Target, a peptidase S8/S53 domain-containing protein from Bacillota (possibly one domain of it): MKKIKIGIIDGYYRNDEEKNIITVNNSKIQNINNFHTKIILDLIKNKLGDSCERNIEFVILPILNLNNFGELRDLYWALEKCLLMDVDIINVSLGTNRVIKNKIIDKLIGELKKKGC

Starting binder, a nanobody: QVQLVESGGGLVQAGGSLRLSCAASGYTDSIEYMGWFRQAPGKEREGVAAMNLVRGSTLYADSVKGRFTISRDKGKNTVYLQMDSLKPEDTATYYCAAVVVRPGSDIEFQWGQGTQVTVSS

Modelled complex:
């Protein structure tokens, strides 16, 4: 059964107890779980439901530091990784000191439904 | 359009407790998470705890698990952070955060003004 790969271009996150999470190494980013990324993952999982989640693989592409700032070059790096890993859908976080904006979650869920999730 | 009002910060000795509160008002129907981040002088802002307001599930940073508890008032968009066994390392400005999700819109993290927590040794 082919799993749908969702690229999470955000901060660092790893949990070895979750088999459906793959974390790409980025030496520029500390390997400390980023709470913003944890919330984004939890939000997506809650919107998908348990049955749909079994068919999802999350690919974590860390570009945000713990203050949730990242550089444009790291975004390009993450997009290239998504292509190499055949990521199906990309969630990208853009942040400032006070506001972090993300891709529209309803659109992401709609794309997943089109793919038979 | 969402306003966050924080309270409960202060000075406390190590080993002590504080309870922070954050009330959300305005267009609160779009809030899916509320929680807390903190920032100490010279350090990066870090997440502390968050609650999914739809499911009631909670998320905690590893550094505060077992010491801090996030909770809420039933039927209100008010969350609390009970902070027990406080350490000097918990000294920081604590910010309430709301994760706003509107149909057809981006996910937004919105912040309160912050409340100071100082833990003396």
């Amino acid at each position: 059964m082919k799993k749908i790969k969702i690229g999470i271009i955000d901060g660092y996150y790893r949990n070895d107890e979750e088999k459906n999470i793959i974390t790409v190494n980025n030496s520029k980013i500390q390997n400390i779980n980023n709470f913003h990324t944890k919330i984004i993952l939890d939000l997506i999982k809650n919107k998908l439901g348990d049955s749909c989640e079994r068919n999802i693989e999350f690919v974590i592409l860390p570009i945000l530091n713990l203050n949730n700032f990242g550089e444009l070059r790291d975004l390009y790096w993450a997009l290239e990784k998504c292509l190499l890993m055949d990521v199906d859908i990309i969630n990208v976080s853009l942040g400032t000191n006070r506001v972090i904006k993300n891709k529209i979650i309803d659109k992401l869920i709609g794309e997943l439904k089109k793919k038979g999730c | 359009q969402v306003q966050l009002v924080e309270s409960g910060g202060g000075l406390v000795q190590a080993g002590g407790s504080l309870r922070l509160s954050c009330a959300a008002s305005g267009y609160t129907d779009s809030i899916e998470y509320m929680g807390w981040f903190r920032q100490a002088p010279g350090k990066e802002r870090e997440g502390v705890a968050a609650m999914n307001l739809v499911r009631g599930s909670t998320l905690y940073a590893d550094s505060v698990k077992g010491r801090f508890t996030i909770s809420r008032d039933k039927g209100k968009n008010t969350v609390y952070l009970q902070m027990d066994s406080l350490k000097p390392e918990d000294t920081a400005t604590y910010y309430c955060a709301a994760v706003v999700v509107r149909p057809g819109s981006d996910i937004e993290f919105q912040w309160g003004q912050g409340t100071q927590v100082t833990v003396s040794s």

The site comprised a helical face of the target, including F35, K38, I39, D42, L43 and N46, and a neighbouring stretch from R98 to I105. In the starting model, the binder's CDR1, CDR2 and framework F37 met the helix, while CDR3 reached both regions. Numbering runs sequentially along each chain and follows no antibody scheme.

All structures and binding outcomes here were computed, and none was measured. Each candidate was made from the incumbent, the best design up to that point, and compared with it.

## Candidate 1: F109A

Predicted binding after F109A was far worse than the incumbent's. In CDR3, F109 had rested against the target's H36, I39 and I40 and shared a backbone hydrogen bond with I100. The alanine variant could not be docked reliably, suggesting that the starting pose relied on the ring to cover this largely nonpolar patch.

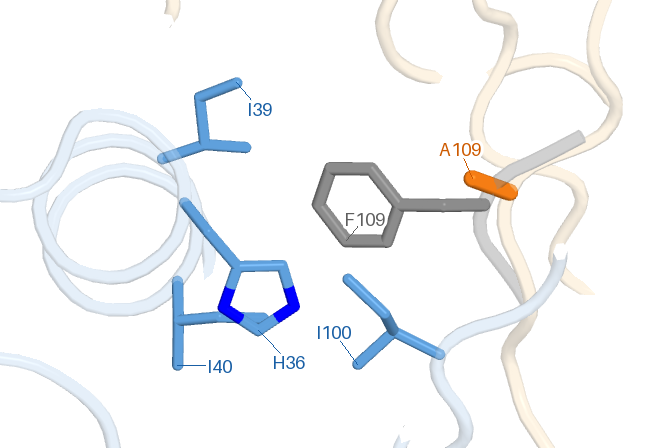
F109A laid onto the earlier pose near target H36, I39, I40 and I100, with the old side chain gray, the new one orange and target residues blue. Dashes in these pictures mark polar contacts in a single prediction; the text follows the consensus of the predictions, so the two can differ.

## Candidate 2: A50I

The change A50I loosened the binder's modelled hold. A50, in CDR2, had sat against the target's F35 and I39. Isoleucine matches their hydrophobic character, but the variant had no dependable pose, perhaps because there was little room for a branched side chain.

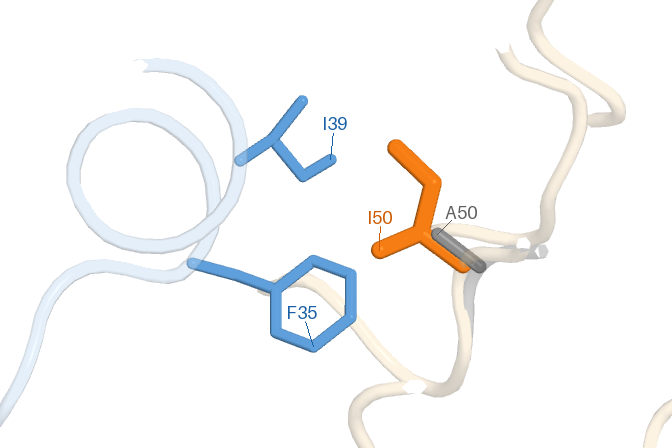
A50I laid onto the earlier pose, with target F35 and I39.

## Candidate 3: F109L

Predicted affinity for the F109L variant fell sharply, and its placement on the target was uncertain. Leucine is nonpolar, but smaller than phenylalanine and not flat. Hydrophobicity alone apparently could not replace the ring's fit against the target's H36, I39 and I40 in the starting pose.

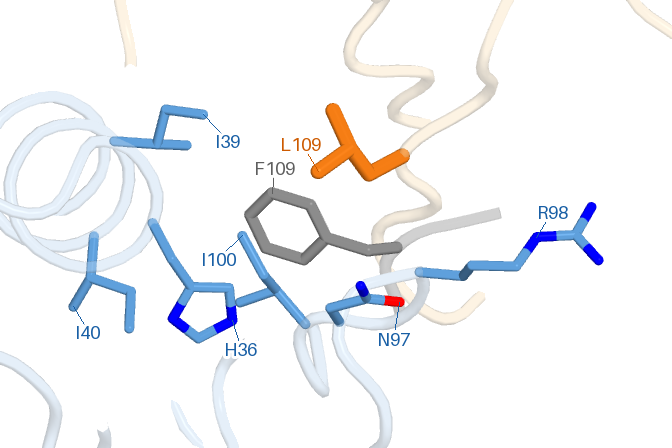
F109L with target H36, I39, I40, N97, R98 and I100.

## Candidate 4: G104S, S105G, F109I

Binding after G104S, S105G and F109I, all in CDR3, was predicted to be far worse than the incumbent's, with no reliable pose. G104 and S105 had only grazed the target around its I104. Losing the F109 ring could account for the result, but moving a glycine may also have altered the loop's shape.

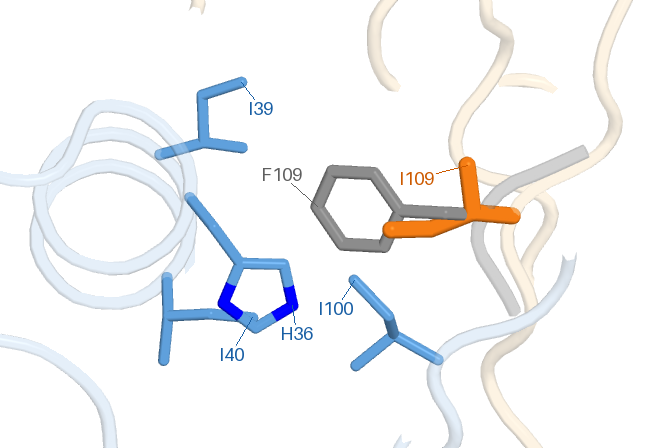
F109I laid onto the earlier pose, with target H36, I39, I40 and I100.

## Candidate 5: A50V

With A50V, the modelled hold was much looser. No trustworthy pose emerged to show what became of alanine's contacts with the target's F35 and I39. Valine and isoleucine both branch close to the backbone, which may have crowded this spot, though that does not explain why the smaller valine fared worse.

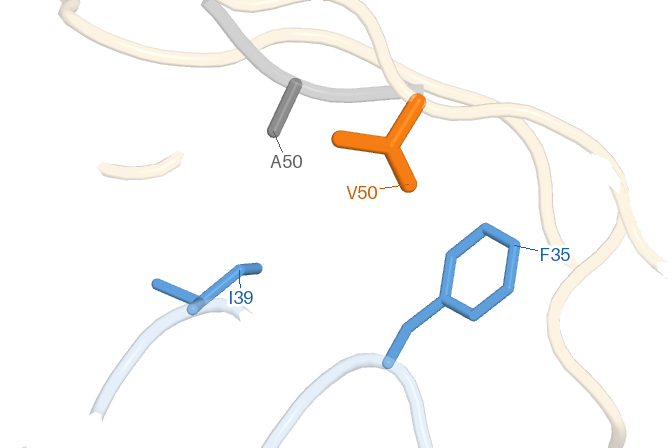
A50V with target F35 and I39.

## Candidate 6: Y33E

Predicted affinity for the Y33E variant went up. In CDR1, Y33 had lain against the target's I39, D42 and L43, hydrogen bonding to D42, N46 and the L43 backbone. Glutamate instead formed a salt bridge with K38, while also touching the like-charged D42.

The pose shifted. The binder's E32 traded its salt bridge with target K47 for a hydrogen bond to N46, and the binder's N52 gained contact with D42 and a hydrogen bond to N46. Framework E44 let go of target L66. The new charge pair and the reseating probably outweighed these losses and the repulsion from D42. This candidate became the incumbent.

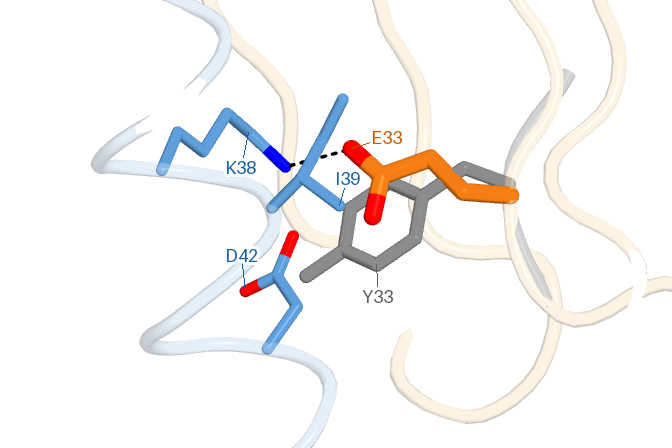
Y33E with target K38, I39 and D42, the old binder laid onto the new pose.

## Candidate 7: E33H, L59I, F109W

Modelled binding after E33H, L59I and F109W was worse than the incumbent's. H33 touched the target's I39 and hydrogen bonded to D42, but lacked the K38 salt bridge. In CDR2, I59 kept leucine's contacts with target F35 and K38 and exchanged N33 for Y13. W109 kept target I39 and exchanged I100 for H36. The lost salt bridge was a plausible cause, but no change was isolated.

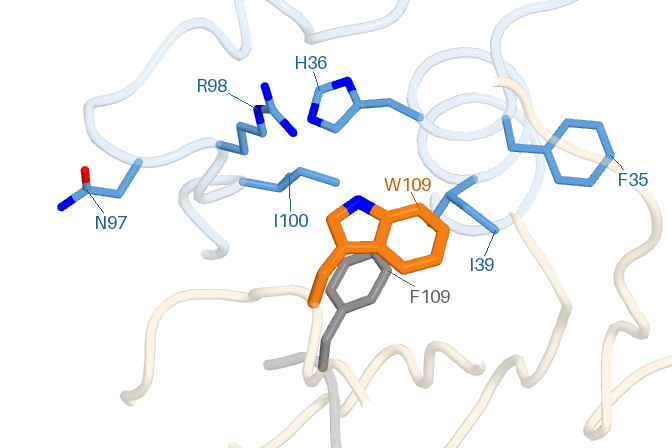
F109W with target F35, H36, I39, N97, R98 and I100.

## Candidate 8: E33Y, S57F, D106Y

Together, E33Y, S57F and D106Y greatly loosened the predicted hold and left the pose unresolved. Restoring tyrosine removed the charge that paired with target K38. The other rings replaced S57 in CDR2, which had skimmed the target's K38 and D42, and D106 in CDR3, which had touched its V99 and K101. Bulky aromatics may have suited these charged surroundings poorly.

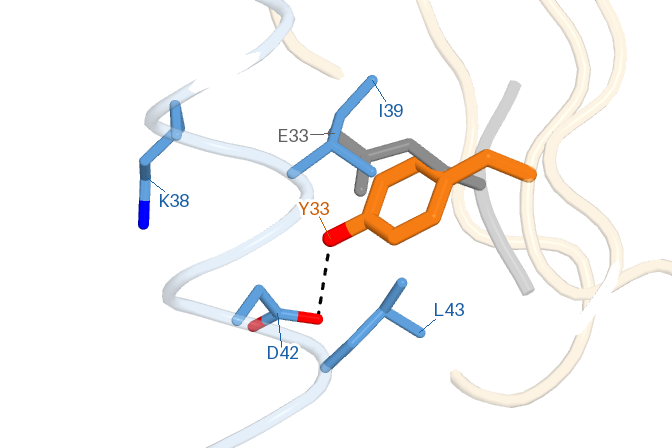
E33Y with target K38, I39, D42 and L43.

## Candidate 9: L59W

Predicted affinity for the L59W variant went down. Leucine had touched the target's N33, F35 and K38, whereas tryptophan gave up F35 and reached Y13. Elsewhere, the binder's N52 lost contact with D42, although its E33 gained I39 and its F109 gained F35 and N97. The larger ring seemed to disturb the fit of CDR2 along the helix.

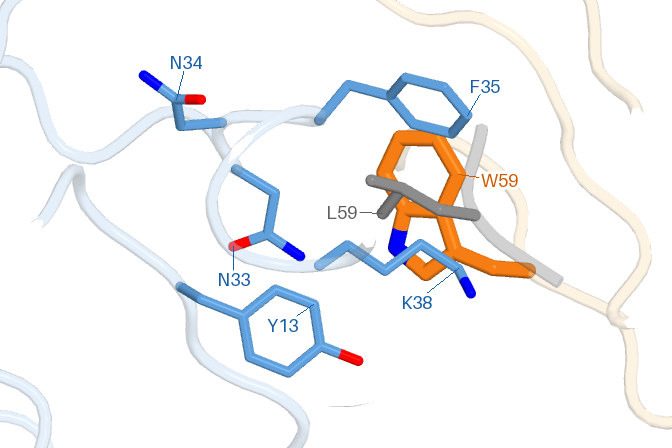
L59W with target Y13, N33, N34, F35 and K38.

## Candidate 10: R55L, R102F, D106Q

Computed binding after R55L, R102F and D106Q was far worse than the incumbent's, and no credible pose was found. R55, in CDR2, had leaned on the target's K45 and formed salt bridges with D50 and E53, which leucine cannot make. In CDR3, R102 had only brushed target N102, and D106 had met V99 and K101. Losing the salt bridges probably hurt, but three charges were removed at once.

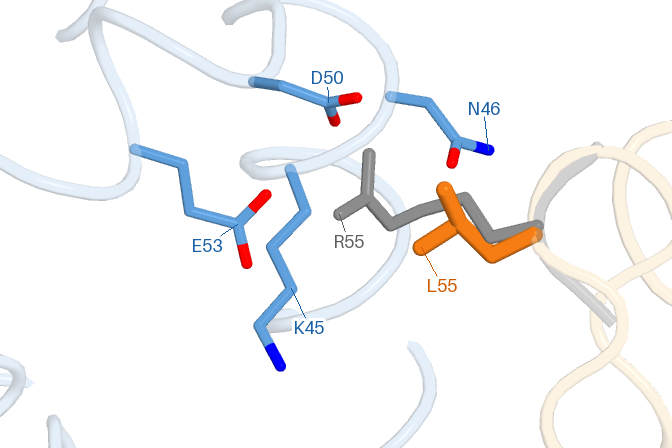
R55L laid onto the earlier pose, with target K45, N46, D50 and E53.

## Candidate 11: S57A, T58R, F109T

The changes S57A, T58R and F109T made the modelled hold much looser, without a dependable pose. S57 and T58 had been at the fringe of target K38, so arginine may have brought an unwelcome positive charge near it. Threonine also removed the ring that had touched target I39 and I100. These effects could not be separated.

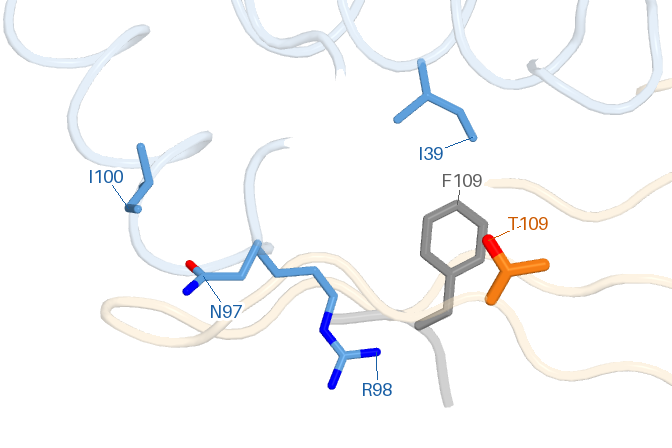
F109T with target I39, N97, R98 and I100.

## Candidate 12: S57D

Predicted affinity for the S57D variant rose. Serine had made only glancing contact with the target's K38 and D42, and aspartate sat near the like-charged D42, which does not explain a gain. The benefit may have been indirect: the binder's E33 gained contact with target I39, its R55 hydrogen bonded to the K45 backbone, and its F109 reached N97. This candidate became the incumbent, carrying Y33E and S57D.

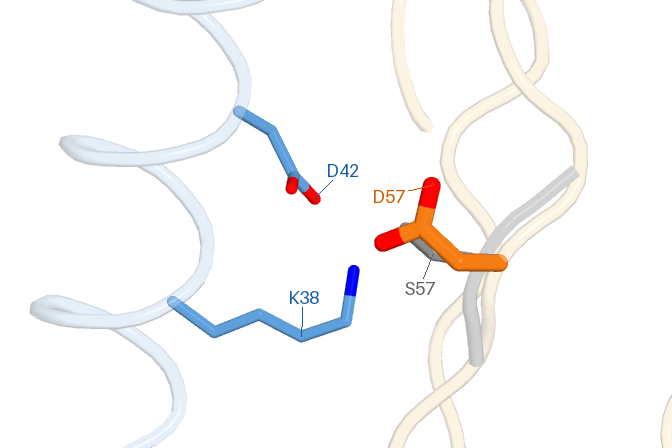
S57D with target K38 and D42.

## Candidate 13: L59V

Binding after L59V was predicted to be far worse than the incumbent's, and the variant could not be placed with confidence. Valine is a carbon shorter than leucine and branches earlier, so it may have failed to span the surface formed by the target's N33, F35 and K38.

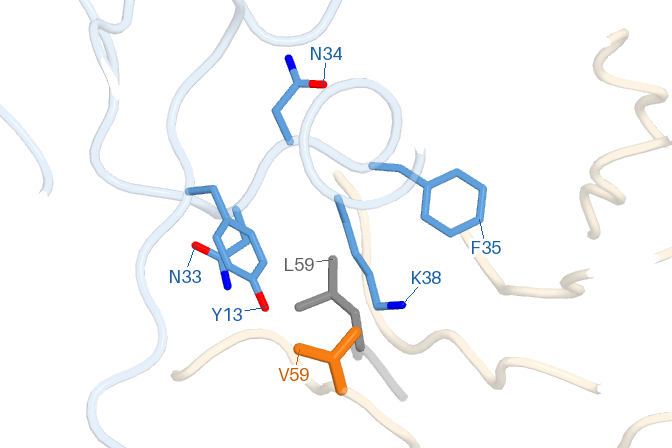
L59V with target Y13, N33, N34, F35 and K38.

## Candidate 14: V54L, D57N, F109E

With V54L, D57N and F109E, the modelled hold was tighter. In CDR2, L54 touched target N46 as valine had. N57 replaced the charge clash with a hydrogen bond to target D42, and its backbone bonded to K38. E109 merely skirted target R98 and V99, giving up phenylalanine's contacts with I39, N97 and I100 and its backbone bond to R98.

Elsewhere, the binder's E32 gained target L43, while its E44 lost N67, its D106 lost V99 and its I107 lost a backbone bond to I100. Relief of the repulsion at position 57 was a plausible source of the gain, though no change could be credited alone. The ring at 109 was evidently dispensable in this combination. All three changes passed into the new incumbent.

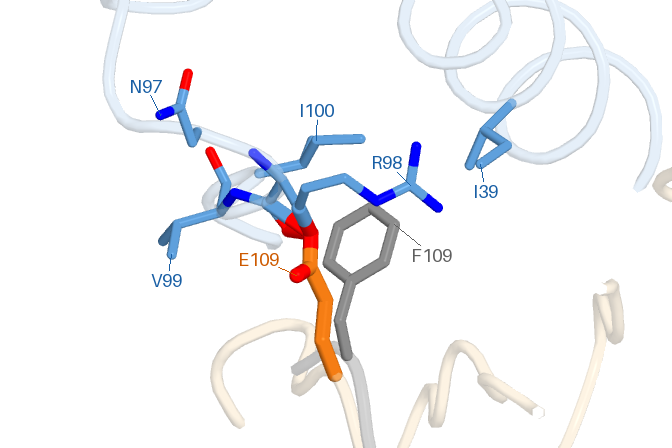
F109E with target I39, N97, R98, V99 and I100.

## Candidate 15: L59I

Predicted affinity for the L59I variant dropped. Isoleucine touched the same target residues as leucine, N33, F35 and K38, and the binder's E44 gained a hydrogen bond to N67, so the contacts did not explain the loss. With tryptophan and valine also falling short, leucine's particular shape seemed to matter.

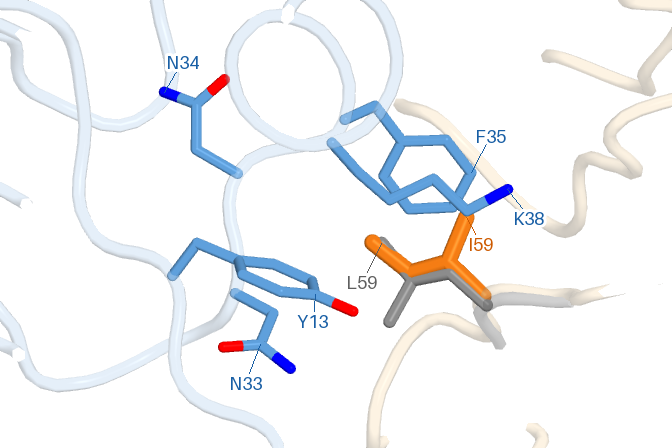
L59I with target Y13, N33, N34, F35 and K38.

## Candidate 16: E32P

Computed binding after E32P was worse than the incumbent's. Proline kept this CDR1 position against target L43 but could not make glutamate's hydrogen bond to N46. In CDR3, the binder's V99 lost target L43 and its S105 lost a backbone bond to N102. These losses apparently outweighed new hydrogen bonds from the binder's E44 to N67 and from its I107 backbone to I100.

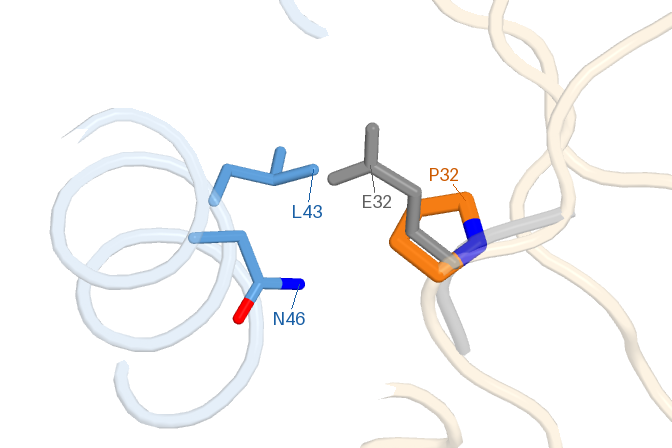
E32P with target L43 and N46.

## Candidate 17: E33Y, L54V, N57F

The combination of E33Y, L54V and N57F left the predicted hold much looser, with no reliable pose. It removed the glutamate that paired with target K38, shortened the side chain against N46, and replaced the amide bonded to D42 with a nonpolar ring. Losing both polar interactions was a likely cause, although the shares were unknown.

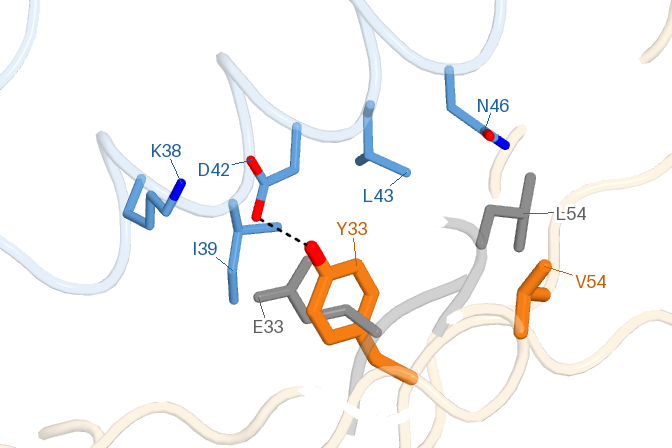
E33Y and L54V with target K38, I39, D42, L43 and N46.

## The best design and what the target favors

Candidate 14 was the best overall. It differed from the start by Y33E, V54L, S57N and F109E, had a confidently modelled interface, and was predicted to bind far better.

Its sequence: QVQLVESGGGLVQAGGSLRLSCAASGYTDSIEEMGWFRQAPGKEREGVAAMNLLRGNTLYADSVKGRFTISRDKGKNTVYLQMDSLKPEDTATYYCAAVVVRPGSDIEEQWGQGTQVTVSS

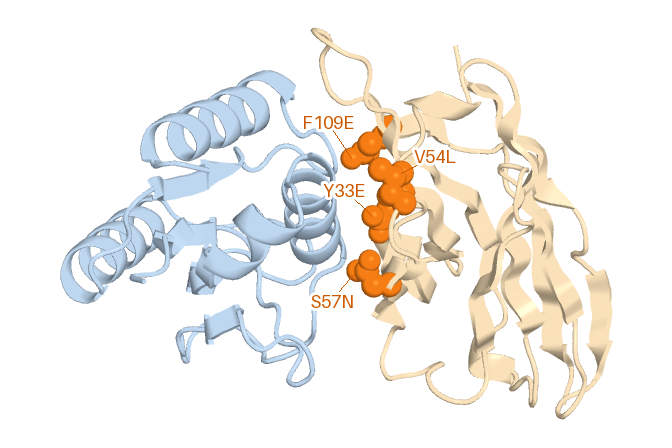
The whole final complex, with the target pale blue, the binder pale orange and the side chains that differ from the start as orange spheres.

The predictions favored a binder that met the helix's charged and polar residues with polar partners. Glutamate at binder position 33 paired with target K38, asparagine at 57 bonded to D42, and E32 and N52 bonded to N46. The binder's R55 and D106 formed salt bridges with target E53 and K101, although neither was changed alone.

Nonpolar contacts were favored alongside these: a small alanine at 50 and leucine at 59 against target F35 and K38, framework F37 on F35, and the binder's V99 and I107 around L43, with I107 also reaching I100 to N102. Position 109 depended on context, seeming to need its ring in the starting pose but accepting glutamate in the final combination.

The predictions argued against valine or isoleucine at 50, valine, isoleucine or tryptophan at 59, and proline at 32. Less certainly, because these came only in combinations, they disfavored giving up E33 or R55 and placing phenylalanine at 57.